The target is a bacterial Imm-5-like domain-containing protein.

Target sequence: MSKTEKEYFDLSIAQLQALGAWAADCAERSLTLYENIEQDDARPRRAIEGIRAFVASGKRTNALRKASLEAFRASSETKDLAASAAAKAASLAAASAFTHPFKDLRQAMHILGPASYSALAVELRNTATGQAEIEWAVANADESVADLLKKMPEQSGKGKRIDQLLQMLDQGIREKFK

Starting minibinder: MLTIREQVDELLAAVKEYIEEREGDNSIKMQHIRFVYEEAKRDSKNASDEDLEVIKEWLLRTLDSILNN

In silico complex, binder last:
């Protein structure tokens, strides 16, 4: 009988509340880019409100899962690329409460995705540079977020622009909390 | 026509069978699948029909991510 304790770590609700607070702050920075395009669709806003409720209560609910799934659908349905990225950021912020304690790039997406997709949204809309948004996210990340991120594999930065933004965020946080 | 409860029960049974066929596989992927199975089993136990719809979709997406990405 073997254990792979190096690849499976303890992850508390308190750590997820800290992650969720930061993720919500990051995703909210691009929320209006969605709402200006899809004015009658509150799904991304409800996802951010859902993760903030989790931050306050510590309770992971199916309503929060639903809010994440609905924001993801919003990201897939809109034809505007910046709005789509903003909705994806909101969806991933809500999903961050459900991050599993496994060391893989898919779980790292729950950590890095809200800020990185928000940065992509503002960059696509020309309201800020993606780099400037990543710098804001790094400046606002705390040690609890960094401790969790350090358990994950590093981002390669190879691929599409989103992959570059993920790598910039990953590297920035790791450098800040050396 | 299956109820949502029956659909979730069938999905969980299929995941359990998948796990049992790979008994002794201690890869991180299989550890993650077992973790997700136990989580979904626990969460679905006393869930309403509305909650079961969400649990089903969440489970399918999570498994797809582990197995195919």
């Amino acid at each position: 009988m073997s254990k792979t304790e190096k690849e499976y770590f303890d992850l508390s609700i308190a750590q997820l509340q800290a992650l969720g607070a930061w993720a919500a702050d990051c995703a909210e920075r691009s929320l209006t880019l969605y709402e200006n395009i899809e004015q009658d669709d509150a799904r991304p806003r409800r996802a951010i409100e859902g993760i903030r409720a989790f931050v306050a209560s510590g309770k992971r609910t199916n309503a929060l899962r639903k809010a994440s799934l609905e924001a993801f659908r919003a990201s897939s349905e809109t034809k505007d690329l910046a709005a789509s990225a903003a909705a994806k950021a909101a969806s991933l912020a809500a999903a961050s409460a459900f991050t599993h304690p496994f060391k893989d790039l898919r779980q790292a997406m729950h950590i890095l995705g809200p800020a990185s997709y928000s940065a992509l949204a503002v960059e696509l809309r020309n309201t800020a540079t993606g780099q400037a948004e990543i710098e804001w996210a790094v400046a606002n990340a705390d040690e609890s977020v960094a401790d969790l991120l350090k358990k994950m594999p590093e981002q390669s930065g190879k691929g599409k622009r989103i992959d570059q933004l993920l790598q910039m965020l990953d590297q920035g946080i790791r450098e800040k909390f050396k | 026509m299956l109820t949502i409860r029956e659909q979730v029960d069938e999905l969980l049974a299929a995941v359990k069978e998948y796990i049992e066929e790979r008994e002794g596989d201690n890869s991180i992927k299989m550890q993650h699948i077992r973790f997700v199975y136990e989580e979904a089993k626990r969460d679905s136990k006393n869930a309403s029909d509305e909650d079961l719809e969400v649990i089903k979709e969440w489970l399918l997406r999570t498994l797809d991510s582990i197995l195919n990405n």

All structures here are computed models, and the binding outcomes are predictions drawn from them, not measurements.

## Variant 1: E57G

E57G, in the binder's helix 3, is predicted to be very harmful. In the starting design, E57 lies against target L69 and forms a salt bridge with target R73; with glycine, the binder cannot be placed reliably. Removing the side chain forfeits both interactions and may also loosen the helix. The starting design remains the incumbent.

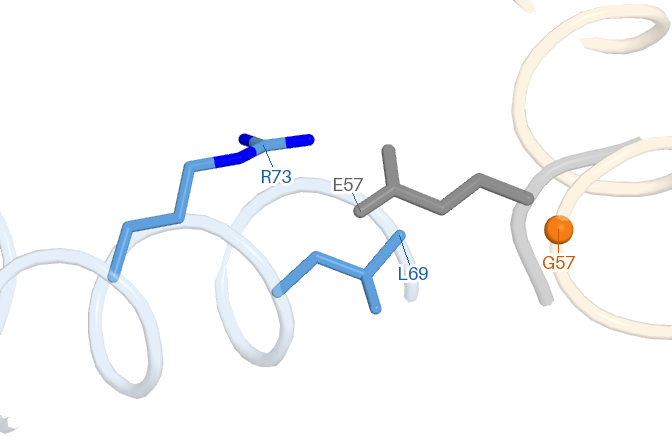
E57G overlaid on the starting pose, with the old side chain gray, the new residue orange, and target L69 and R73 blue. Only one of the repeated predictions is pictured each time, with dashes for its possible hydrogen bonds; some don't hold up in repeat predictions, and the text doesn't count them.

## Variant 2: F35Y

F35Y, in helix 2, leaves predicted binding essentially unchanged. Either ring sits against target Y8, H100, P101 and F102, so the hydroxyl seems to add little. Binder Q31 picks up a contact with target E7, but the mutation is not kept.

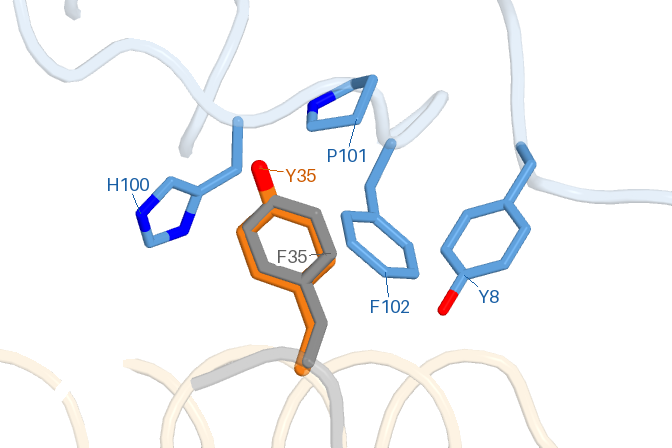
F35Y beside target Y8, H100, P101 and F102.

## Variant 3: E39L/D51T

E39L/D51T ranks far lower than the incumbent. In helix 2, E39 hydrogen-bonds to target H100, which a leucine side chain cannot do, while D51 in helix 3 rests against target N62. Neither replacement holds a consistent contact, and the binder docks differently. Either mutation, or both, could be responsible.

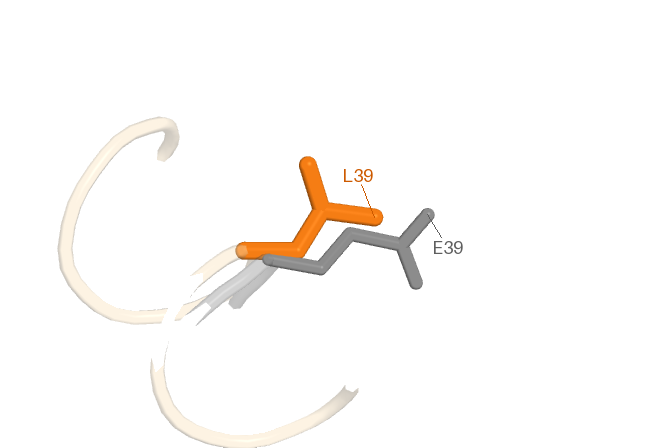
E39L with the earlier binder overlaid on the variant's pose and no target residue near enough to draw.

## Variant 4: N26D/R61F

With N26D/R61F, predicted binding is about the same, and the incumbent stays. Binder loop residue 26 has no lasting contact in either form. In helix 3, phenylalanine covers target L69 and F72 as arginine does, suggesting that this patch needs no positive charge. Binder E50 loses its salt bridge to target K66, and binder I55 and W58 lose contact with target N62 and S68, respectively, at no evident net cost.

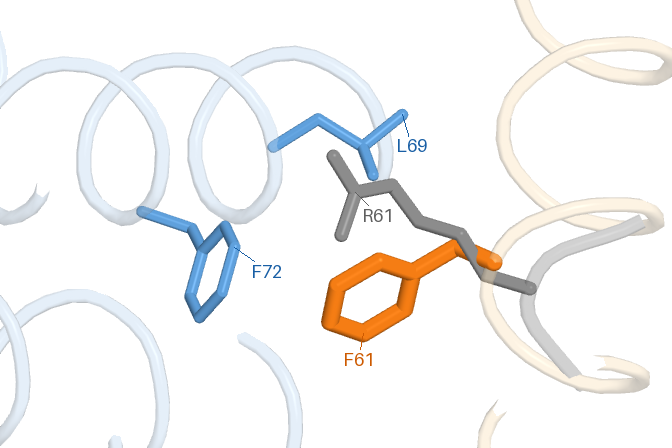
R61F beside target L69 and F72.

## Variant 5: I55L/R61M

The helix 3 variant I55L/R61M is predicted to bind more tightly and becomes the incumbent. L55 retains the contact with target N62 and also reaches target R65, while M61 stays on target L69 but gives up F72. Leucine may fit better along the arginine's aliphatic stem, and methionine suits a nonpolar neighbor, but their contributions cannot be separated.

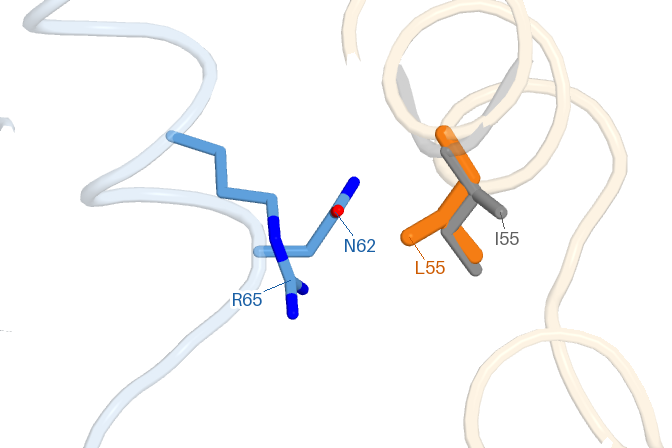
I55L beside target N62 and R65.

## Variant 6: F35Y

On the new incumbent, F35Y is predicted to be harmless but no help, and is set aside. Here binder F35 contacts target H100, P101 and F102, and tyrosine extends that to target Y8. The ring common to both probably supplies the useful packing.

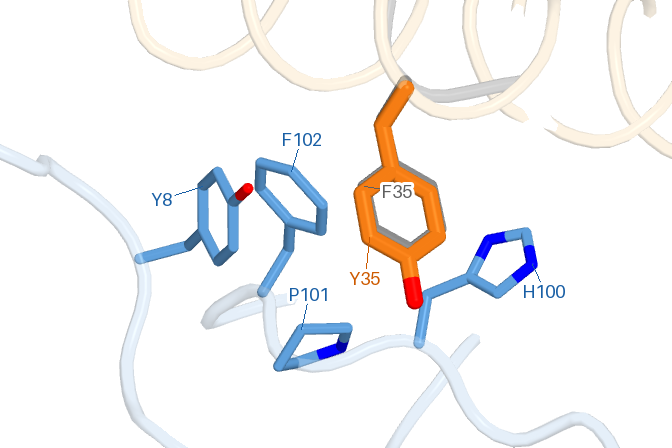
F35Y in the I55L/R61M background, with target Y8, H100, P101 and F102.

## Variant 7: L59Y

L59Y, in helix 3, improves predicted binding and joins I55L/R61M in the incumbent. The leucine makes no persistent contact with the target, whereas tyrosine grazes target R65, and binder M61 now reaches target F72. The larger side chain may adjust how the helix sits, though such small contact changes do not fully explain the gain.

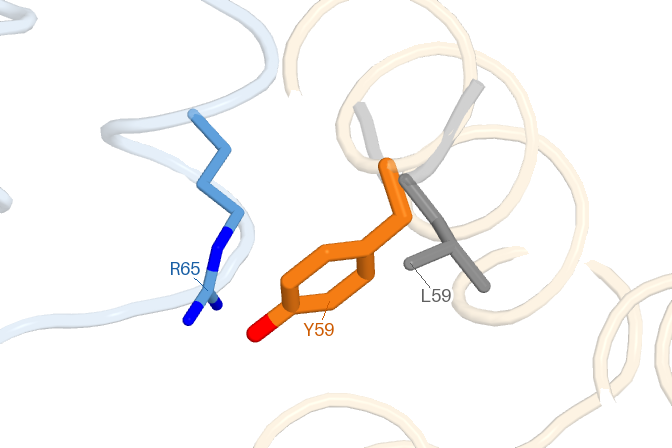
L59Y beside target R65.

## Variant 8: Q31E/N69D

Q31E/N69D ranks about level with the incumbent and is not carried forward. In helix 2, Q31 hydrogen-bonds to the backbone of target E5 and E7; glutamate, lacking the amide donor, only brushes target K6 and F102. At the binder's C terminus, D69 turns a glancing contact with target R106 into packing and a salt bridge. The loss and gain may cancel, or both may matter little.

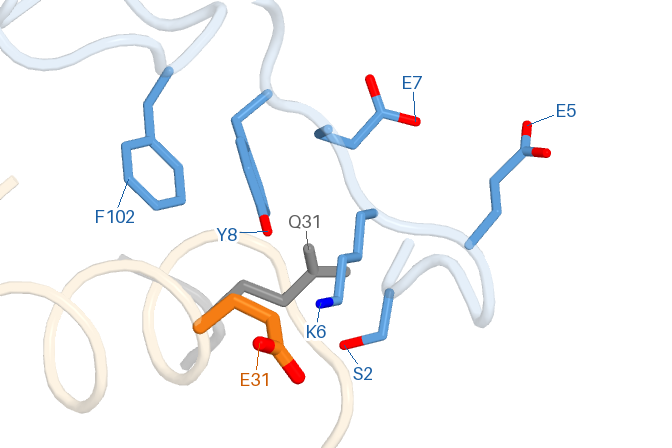
Q31E with target S2, E5, K6, E7, Y8 and F102.

## Variant 9: Y59A

Predicted binding is reduced by Y59A, so the tyrosine stays. Alanine loses the light touch on target R65, and binder M61 slips off target F72. Since both leucine and alanine rank below tyrosine, a large aromatic side chain seems useful here, perhaps indirectly.

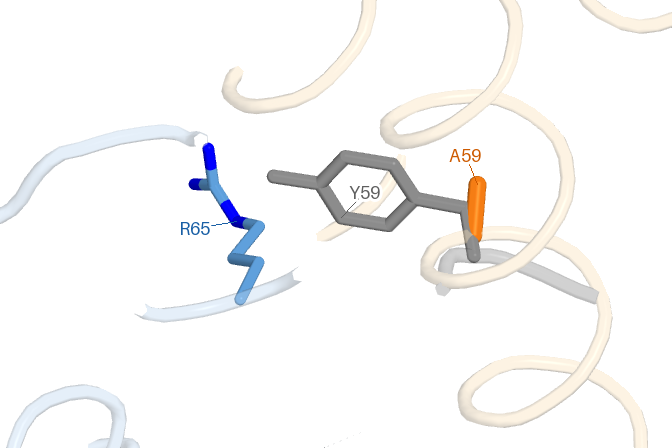
Y59A beside target R65.

## Variant 10: I28V

I28V, in helix 2, makes no appreciable difference to predicted binding, and isoleucine is retained. Both branched side chains lean on target E7, so the extra carbon of isoleucine appears dispensable.

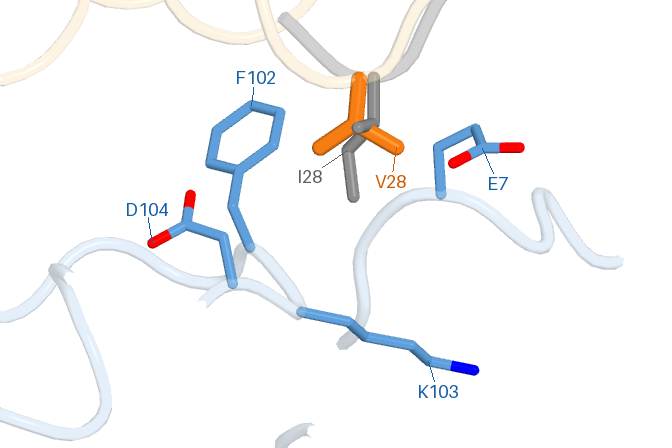
I28V with target E7, F102, K103 and D104.

## Variant 11: T62K

By the model, T62K in helix 3 is about as likely to bind as the incumbent, which stands. Threonine only skims target H100, while the longer lysine hydrogen-bonds to target H110. Binder M61 again loses target F72. Either the new bond compensates, or that contact is not the main reason binder Y59 is favored.

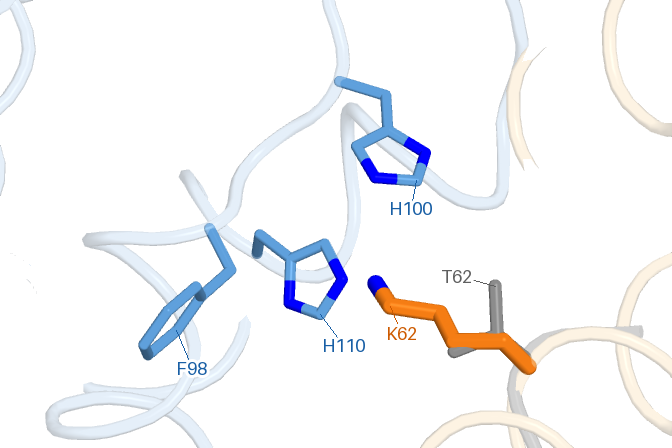
T62K with target F98, H100 and H110.

## Variant 12: F35L/D51Q

F35L/D51Q is predicted to bind far more weakly and is discarded. In the incumbent, F35 lies on target H100, P101 and F102, and D51 hydrogen-bonds to target N62; the variant has no trustworthy docking to compare. Leucine may cover the target loop poorly, or the longer glutamine may upset the bonding to N62. Both variants that alter binder D51 fare badly, but neither changes it alone.

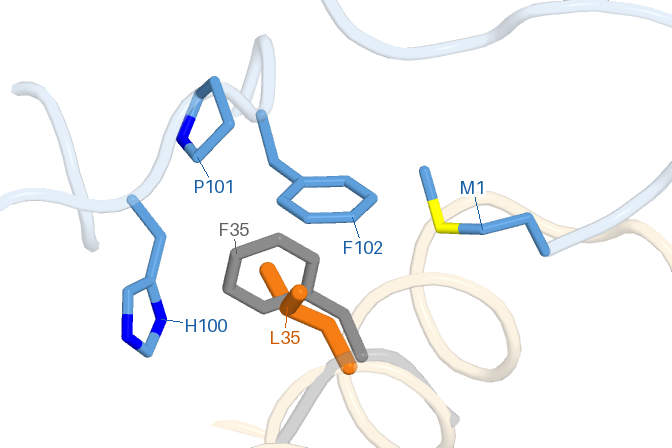
F35L overlaid on the incumbent's pose, with target M1, H100, P101 and F102.

## Variant 13: N26D

On its own, N26D leaves predicted binding much as it is and is not adopted. This binder loop residue goes from no regular contact to a faint one with target S2, probably too peripheral for the added charge to matter.

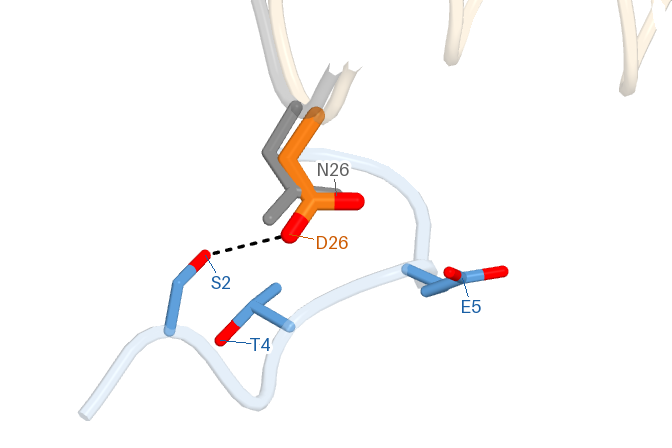
N26D near target S2, T4 and E5.

## Variant 14: H32E/F35M

The helix 2 pair H32E/F35M is predicted to be harmless, without displacing the incumbent. Like histidine, E32 hydrogen-bonds to target H100 and lies against F102. It adds a hydrogen bond to target Q107 and a salt bridge to R106, possibly offset by the nearby negative charge of target D104. M35 preserves the contacts with target H100, P101 and F102, so a ring is not essential in this combination. Binder I28 and Q31 also gain contacts with target D104 and F102, respectively.

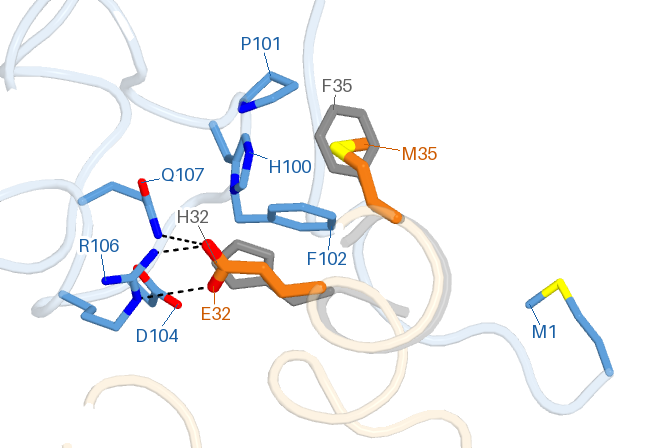
H32E/F35M with target M1, H100, P101, F102, D104, R106 and Q107.

## Variant 15: F35Y/L60Q

F35Y/L60Q ranks alongside the incumbent, and neither mutation is kept. Tyrosine matches phenylalanine's contacts with target H100, P101 and F102. Position 60 in helix 3 does not engage the target consistently as either residue, which is presumably why it accepts a polar side chain.

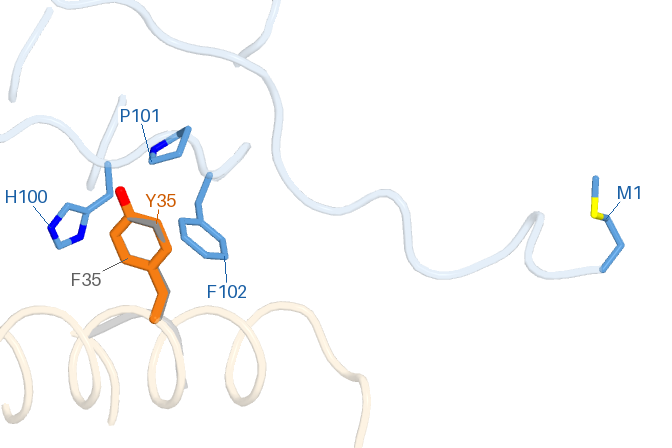
F35Y from the F35Y/L60Q variant, with target M1, H100, P101 and F102.

## What the predictions favor

The best design is variant 7, carrying I55L/L59Y/R61M. It ranks far higher than the start, and its interface is modeled with confidence.

Final sequence: MLTIREQVDELLAAVKEYIEEREGDNSIKMQHIRFVYEEAKRDSKNASDEDLEVLKEWYLMTLDSILNN

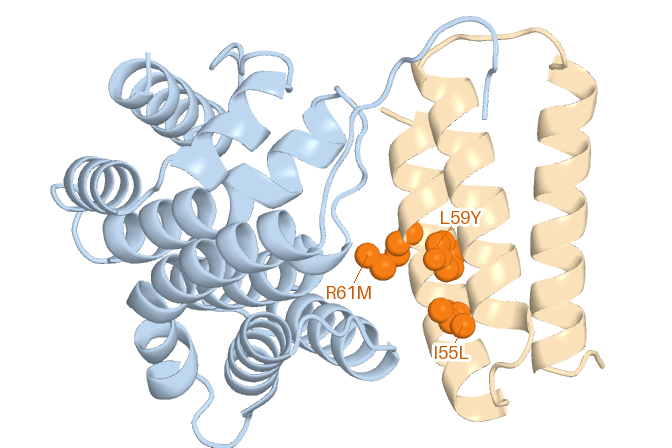
The final complex, with the target pale blue, the binder pale orange, and side chains that differ from the start as orange spheres.

On binder helix 2, the predictions favor covering the target's H100–F102 loop with phenylalanine or tyrosine at position 35, or methionine when paired with E32. Flanking it, positions 32 and 39 offer hydrogen bonds to target H100, and binder D43 pairs with target R65.

On helix 3, they favor glutamate at 57, facing target L69 and R73, together with the L55/M61 pair and tyrosine at 59. Binder D51 supplies a short polar partner for target N62. Binder V54 and W58 provide nonpolar packing, the tryptophan spanning target R65, L69, A95 and F98, although, like D43, they are untested by mutation.

The changes to avoid are E57G, Y59A, and the pairs E39L/D51T and F35L/D51Q, with D51 a shared but unproven culprit. Binder positions 26, 28, 60 and 62 tolerate the substitutions tried, and variants that add polar bonds to target R106 or H110 bring no net gain in predicted binding.